The target was the bacterial transcriptional regulator MntR.

Target sequence: MNYISPNLEDYLEIIDRLISNGKPATVSAIARMMGISRPSVTQMVAKMIEFELVEHVPYGDVRLTETGREIARKVAERHRLLAQFLRDILGVPPETADMEACELEHSIGADTTARLAAFVQFVGASDSPPEWLERFWKYLETSEMPEFCKECKRLREMENTDG

Starting nanobody, numbered sequentially rather than by an antibody scheme: DVQLQESGGGLVQAGGSLRLSCAASGSFLDFFVVGWWRQAPGKEREFVARIISRRFTSLADSVKGRFTISIDSAENTLALQMNRLKPEDTAVYYCFAFSDTDYWGQGTQVTVSS

This is the structural model for those sequences.
Amino acid sequence: MNYISPNLEDYLEIIDRLISNGKPATVSAIARMMGISRPSVTQMVAKMIEFELVEHVPYGDVRLTETGREIARKVAERHRLLAQFLRDILGVPPETADMEACELEHSIGADTTARLAAFVQFVGASDSPPEWLERFWKYLETSEMPEFCKECKRLREMENTDG
Amino acid sequence: DVQLQESGGGLVQAGGSLRLSCAASGSFLDFFVVGWWRQAPGKEREFVARIISRRFTSLADSVKGRFTISIDSAENTLALQMNRLKPEDTAVYYCFAFSDTDYWGQGTQVTVSS
Repeated sequence: MNYISPNLEDYLEIIDRLISNGKPATVSAIARMMGISRPSVTQMVAKMIEFELVEHVPYGDVRLTETGREIARKVAERHRLLAQFLRDILGVPPETADMEACELEHSIGADTTARLAAFVQFVGASDSPPEWLERFWKYLETSEMPEFCKECKRLREMENTDG
Repeated sequence: DVQLQESGGGLVQAGGSLRLSCAASGSFLDFFVVGWWRQAPGKEREFVARIISRRFTSLADSVKGRFTISIDSAENTLALQMNRLKPEDTAVYYCFAFSDTDYWGQGTQVTVSS
């Protein structure tokens, strides 16, 4: 049971998703997509209008202002990158990764988010996963820490004198 | 229940600077909107500056280029740096925060003399 109500960023992302898919962003549609009551949606829409993030259009629809769209697109990008990190780096199952990315994006700071985004983009720049990542996936599967360089470890552990 | 407390107000000559701070009983990073509003004598409260989603900053046209809003995570304070102050900036300045409801501070007086 989730006792935490969706936040303003979640609403903006949902509104942007509806509009991008060619659907009207009505109170009913938002409520349905978020799994919450229509009165809760109405209250948050009123706050978003007050903050100049959305506007009413005729017949009960809302649309994003320029600022609202900018925020919605940044939130969607952050969600996508966090979900990608969880899924493609950590190996979290896709459904869980999407759900937990939503939770993470509201809990971590902007600088940390930017660093995570950069890391995901850096790792994904190659067509194939780095060797260290494949070894990490093996570690997750087996719980055995791989030996990265036995010869290097041996050389560093050798002493020139027998003490 | 969140409590907001402003500080840093006072009397300053035109052209001078002041830095307002707002402390909260909870973390400012937990609010979706934080900001500053002001109310001059005989006028309605008006928007000055806000940060949405920890990074989307907006300022009123009358203060752009002169005021800067920021969150100091280490001190857990919301700051308003006010430069090149004018007599028309004289007002009570209120700290504001929103997550599930509105939270307002008690206000701090800023007076800019000629």

Every structure and binding outcome here was predicted by computation, and none was measured in an experiment.

## Step 1: F98Y

Edited by F98Y, the binder was predicted to bind about as strongly as the starting design, which remained the reference. Phe98, in CDR3, had rested against the target's Met44, Lys47 and Phe51. With tyrosine the pose shifted, and the ring touched Leu8 in place of Met44 while keeping its other partners. The site appeared to tolerate an added hydroxyl.

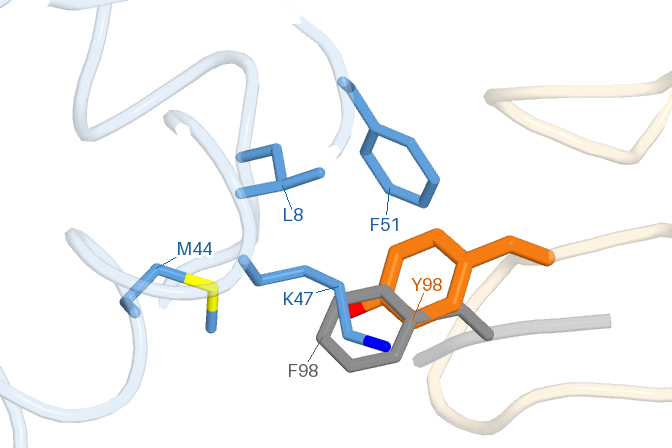
F98Y beside the target's Leu8, Met44, Lys47 and Phe51, with the old side chain in gray, the new one in orange and target residues in blue. These views use one predicted model apiece and draw its polar contacts as dashes; the text follows the consensus of the predictions, so the two can differ.

## Step 2: V33H

With V33H engineered in, the binder was expected to be a looser partner for MntR, and the change was dropped. Val33, in CDR1, had made a nonpolar contact with the target's Phe51. The histidine variant could not be placed reliably on the target. A larger, more polar ring may have fitted poorly where the compact valine sat.

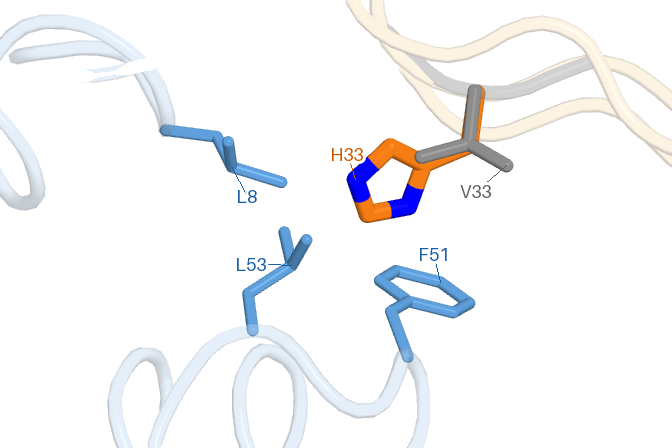
V33H laid onto the earlier pose, with the target's Leu8, Phe51 and Leu53.

## Step 3: V33S

V33S weakened predicted affinity and was not kept. Serine is small and polar, with little surface to offer the target's Phe51, and again the binding position was uncertain. Since both a larger and a smaller polar residue had lost ground, valine's hydrophobic character probably mattered.

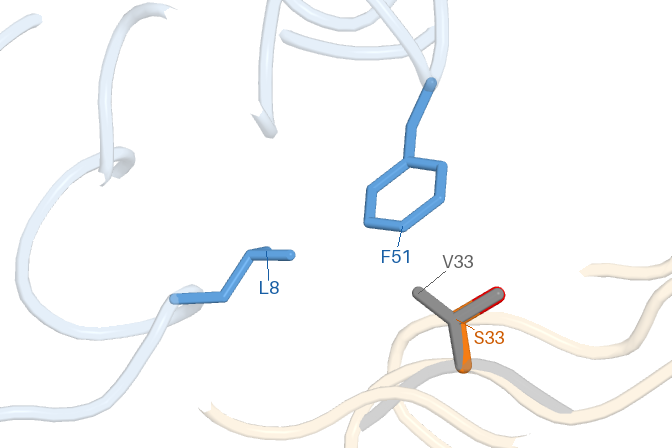
V33S laid onto the earlier pose, with the target's Leu8 and Phe51.

## Step 4: S53P + F96L

Edited by S53P + F96L, the binder was predicted to bind less strongly, so the reference stood. Ser53, in CDR2, had hydrogen-bonded to the target's Glu9, and Phe96, in CDR3, had lain against the target's Phe51. The variant had no dependable pose. Proline cannot donate a hydrogen bond and leucine lacks an aromatic face, but this step could not separate their effects.

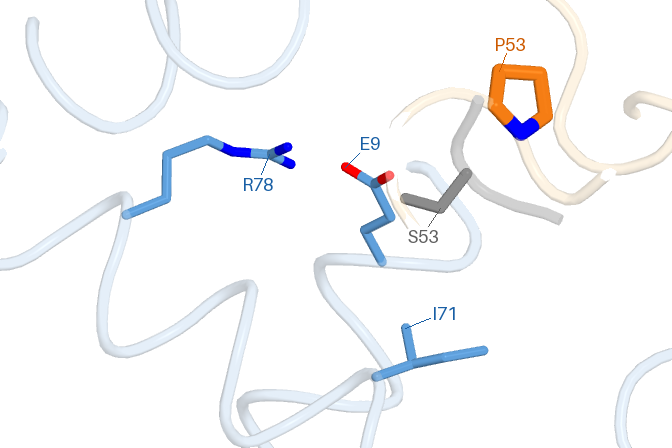
S53P laid onto the earlier pose, with the target's Glu9, Ile71 and Arg78.

## Step 5: F98L

F98L made the binder a looser partner in the prediction and was discarded. The ring that had met the target's Met44, Lys47 and Phe51 gave way to a smaller, branched side chain, and no convincing pose emerged. Tyrosine had been tolerated here, which suggested a need for a broad aromatic surface as well as hydrophobicity.

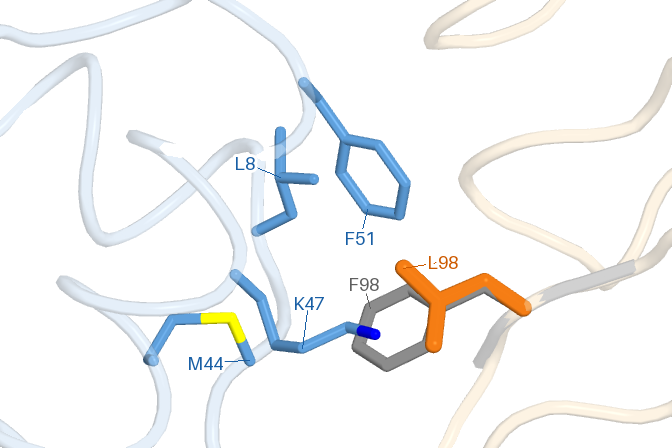
F98L laid onto the earlier pose, with the target's Leu8, Met44, Lys47 and Phe51.

## Step 6: F32Y + R54G

F32Y + R54G left predicted affinity about as it was, and neither change was carried forward. In CDR1, Tyr32 touched the target's Asn7 and Leu8 just as Phe32 had. In CDR2, Arg54 had been near the target's similarly charged Arg78, whereas glycine made no lasting contact. Removing that possible repulsion brought no net gain in this pairing.

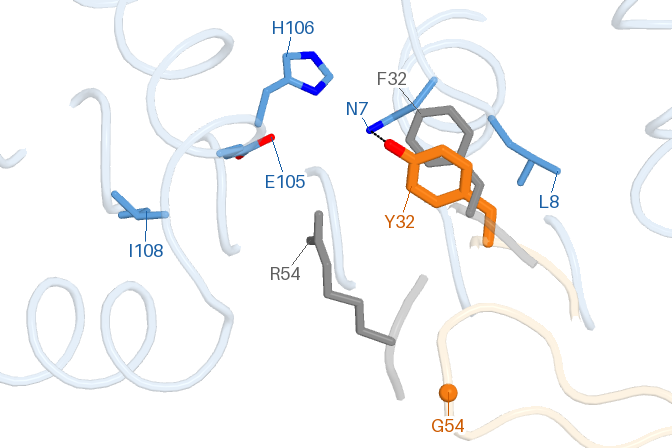
F32Y + R54G with the target's Asn7, Leu8, Glu105, His106 and Ile108.

## Step 7: F56Y

Edited by F56Y, the binder was predicted to bind more strongly, and this design became the reference. Phe56, in CDR2, had lain against Glu70, Ile71 and Lys74 on a target helix. Tyrosine sat against Thr67, Glu70 and Ile71 instead. A ring with a polar tip plausibly suited this mixture of hydrophobic and polar residues, although no new hydrogen bond appeared at this step to explain the gain.

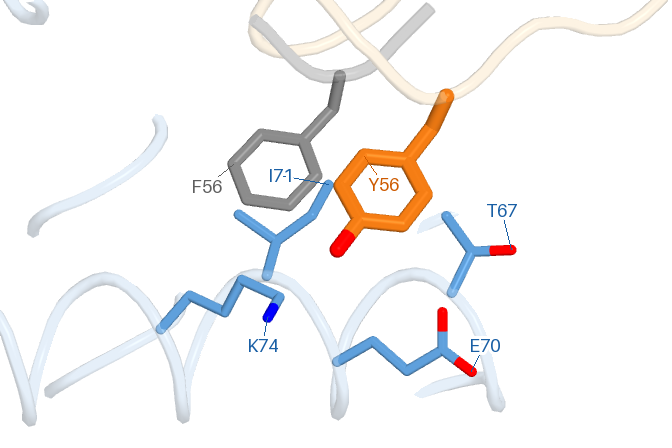
F56Y with the target's Thr67, Glu70, Ile71 and Lys74.

## Step 8: F31L

With F31L engineered in, the binder was expected to be an essentially unchanged partner, and the reference stayed. Neither residue at this CDR1 position touched the target consistently. The binder's neighboring Phe32 left the target's Asn7 and reached Leu53 and Ile71, while the binder's Ser53 lost its hydrogen bond to Glu9. These indirect gains and losses may have canceled out.

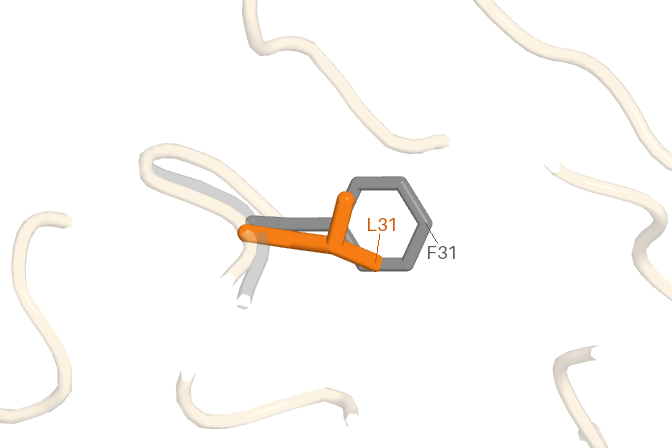
F31L, with no target residue close enough to be drawn.

## Step 9: Y56P

Y56P weakened predicted affinity and was rejected. Proline kept none of the tyrosine's contacts with the target's Thr67, Glu70 and Ile71. The binder's Arg55 gained a salt bridge to Glu70, but that apparently did not make up for losing the ring. Proline's restricted backbone may also have altered CDR2.

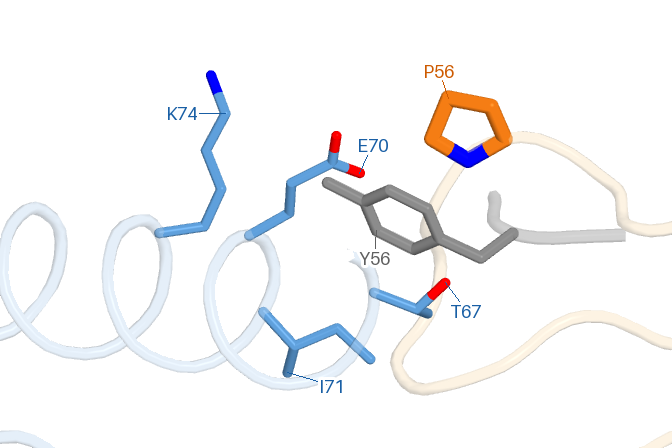
Y56P with the target's Thr67, Glu70, Ile71 and Lys74.

## Step 10: R55E

Edited by R55E, the binder was predicted to bind more strongly, giving a new reference that carried R55E + F56Y. Arg55, in CDR2, had placed a positive charge near the target's Lys74. Glutamate settled against that lysine and formed a salt bridge with it. The likely reason for the gain was that one charge reversal both removed a repulsion and added an attraction.

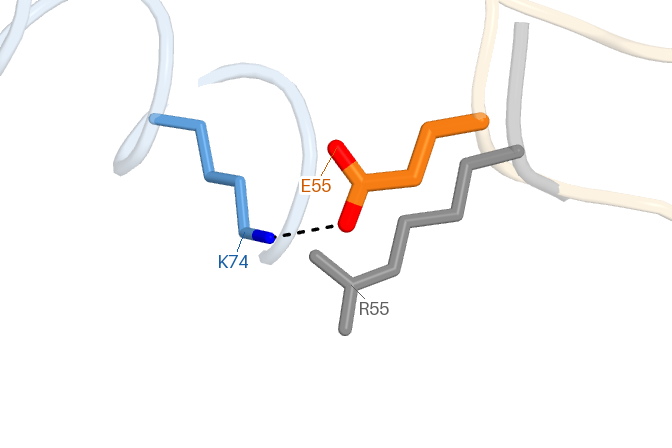
R55E with the target's Lys74.

## Step 11: S99V

S99V gave MntR a much unchanged partner in the prediction and was not adopted. Although next to the binder's Phe98 in CDR3, neither Ser99 nor valine held any contact with the target. The extra hydrophobic surface seemed to have nothing to meet.

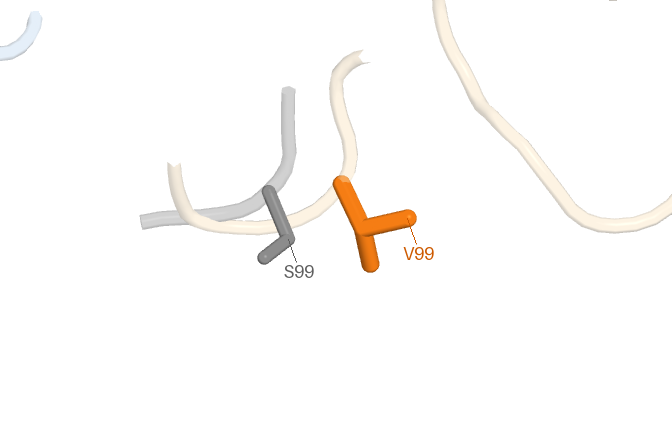
S99V, with no target residue near enough to be drawn.

## Step 12: R50Y

R50Y lowered predicted affinity, so arginine was retained. Arg50, in CDR2, had touched Phe51 and formed a salt bridge with Glu52, in the adjoining target loop. Tyrosine also touched Phe51 and hydrogen-bonded to its backbone, and the binder's Trp37 came into contact with Phe51 too. The salt bridge was gone, however, and the result suggested that it was worth more than these additions.

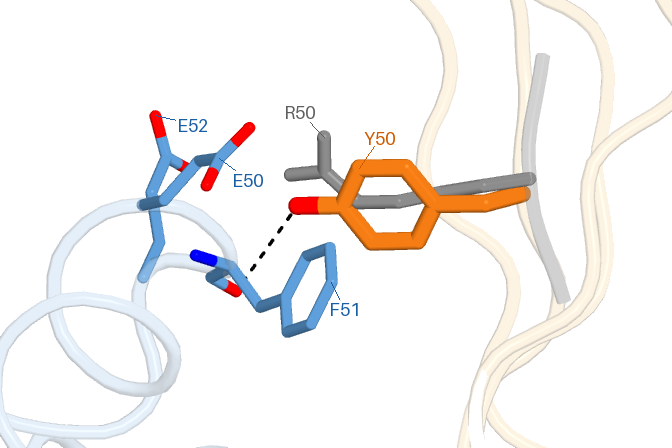
R50Y with the target's Glu50, Phe51 and Glu52.

## Step 13: R54I

Edited by R54I, the binder was predicted to bind about as strongly as the reference, which stayed in place. Arg54 had hydrogen-bonded to the backbone of the target's His106 while lying near the like charge of Arg78. Isoleucine engaged neither, so a favorable and an unfavorable interaction may have disappeared together. As in step 6, this arginine seemed dispensable.

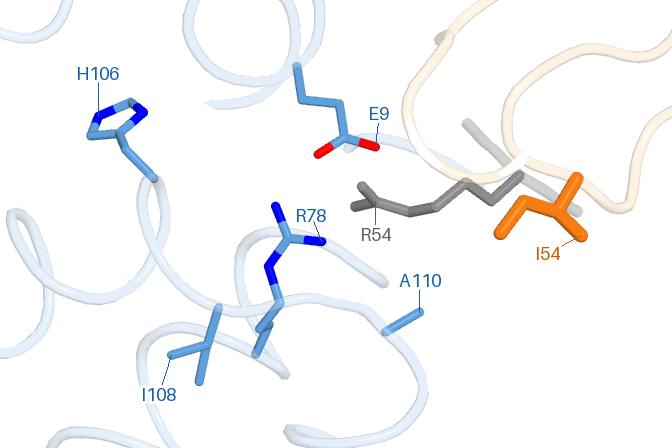
R54I with the target's Glu9, Arg78, His106, Ile108 and Ala110.

## Step 14: F98L

Engineered into the current reference, F98L was again expected to make a looser partner and was set aside. Here Phe98 had spanned the target's Leu8, Met44, Lys47 and Phe51, and leucine kept all but Met44. Tyrosine had also left Met44 in step 1 without a penalty, so the missing aromatic surface was a likelier cause than that particular contact.

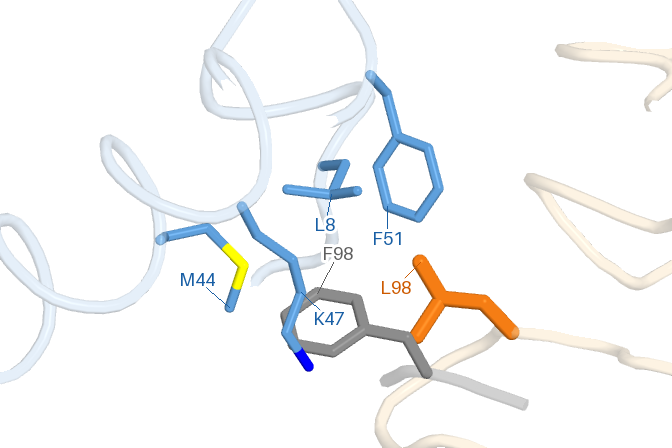
F98L with the target's Leu8, Met44, Lys47 and Phe51.

## Step 15: I52W

I52W left predicted affinity roughly as it was, and the reference kept isoleucine. Ile52, in CDR2, had nestled against the target's Leu53 and Ile71. Tryptophan preserved those contacts, reached Phe51 and Thr67, and hydrogen-bonded to the Phe51 backbone. The site had room for the larger side chain, but the contacts did not explain why it brought no benefit.

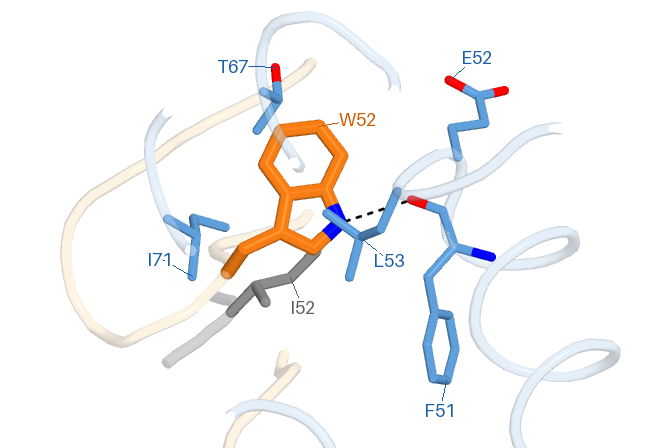
I52W with the target's Phe51, Glu52, Leu53, Thr67 and Ile71.

## Step 16: S53P

Edited by S53P alone, the binder was predicted to bind far less strongly, and the change was dropped. Ser53 had hydrogen-bonded to the target's Glu9 and touched Ile71, while proline did neither. The binder's Tyr56 also lost contact with Glu70, and its Glu55 gained a salt bridge to Arg78 but came near the like charge of Glu9.

The Glu9 hydrogen bond had vanished harmlessly in step 8, so a wider disturbance of CDR2 was the more plausible cause. Proline could therefore have accounted for the loss in step 4, leaving the effect of F96L unknown.

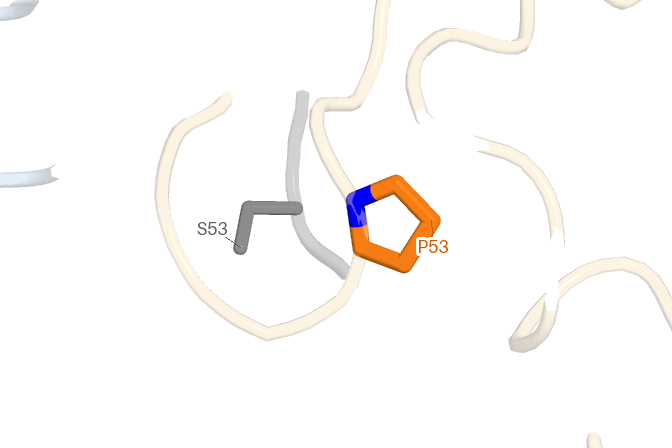
S53P with the old binder laid onto the new pose and no target residue close enough to be drawn.

## Step 17: S58K + F98Y

With S58K + F98Y engineered in, the binder was expected to be a tighter partner, and it became the reference. Ser58, in CDR2, had made no lasting contact, whereas the longer, positively charged lysine formed a salt bridge with the target's Glu52. Tyr98 kept the contacts with Leu8, Lys47 and Phe51 but gave up Met44. Elsewhere, the binder's Tyr56 gained a hydrogen bond to Glu70, and its Ser53 lost the one to Glu9.

F98Y had been neutral in step 1, making the new salt bridge an appealing explanation. That test had used an earlier design, however, and S58K was never tried alone, so the gain could be credited only to the pair.

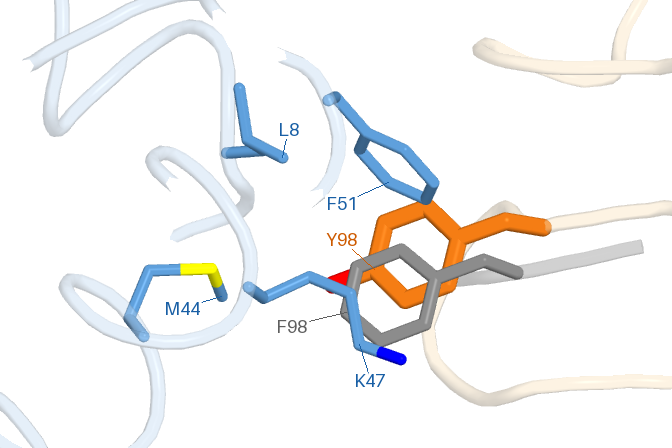
F98Y with the target's Leu8, Met44, Lys47 and Phe51.

## The resulting design

The best design carried R55E + F56Y + S58K + F98Y. It was predicted to bind far better than the starting nanobody, with moderate confidence in the modelled interface.

Final sequence: DVQLQESGGGLVQAGGSLRLSCAASGSFLDFFVVGWWRQAPGKEREFVARIISREYTKLADSVKGRFTISIDSAENTLALQMNRLKPEDTAVYYCFAYSDTDYWGQGTQVTVSS

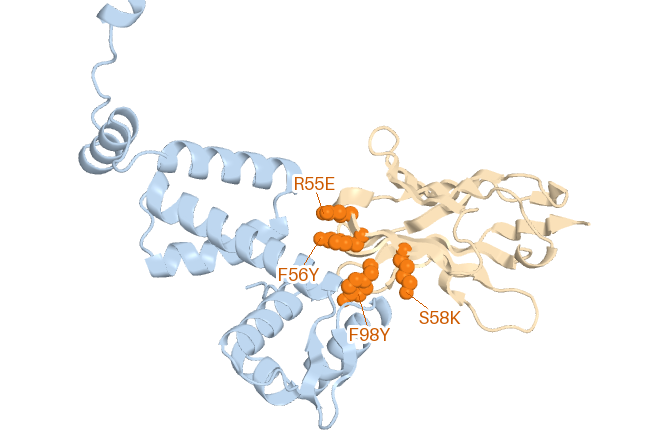
The whole final complex, with the target in pale blue, the binder in pale orange and the side chains that differ from the start as orange spheres.

## What the predictions favored against MntR

The predictions favored a hydrophobic cluster around the target's Phe51, supplied by the binder's Val33, Ile52, Phe96 and Tyr98. Position 33 did best with nonpolar valine, position 98 needed an aromatic ring, and position 52 accepted isoleucine or tryptophan. The binder's Phe32 extended this surface over the target's Leu8, Glu9, Leu53 and Ile71. At position 56 tyrosine was preferred, and in the final model it covered Thr67, Glu70 and Ile71 on the target and hydrogen-bonded to Glu70 and Lys74.

Around this core, the predictions favored complementary charges. The binder's Arg50 and Lys58 paired with the target's Glu52, and its Glu55 paired with Lys74. The binder's Asp102 paired with Lys47, though that position was never varied.

They disfavored proline at binder positions 53 and 56, histidine or serine at 33, leucine at 98, a positive charge at 55, and trading the Arg50 salt bridge for aromatic contact. The changes tried at binder positions 31, 54 and 99 made little difference to predicted binding.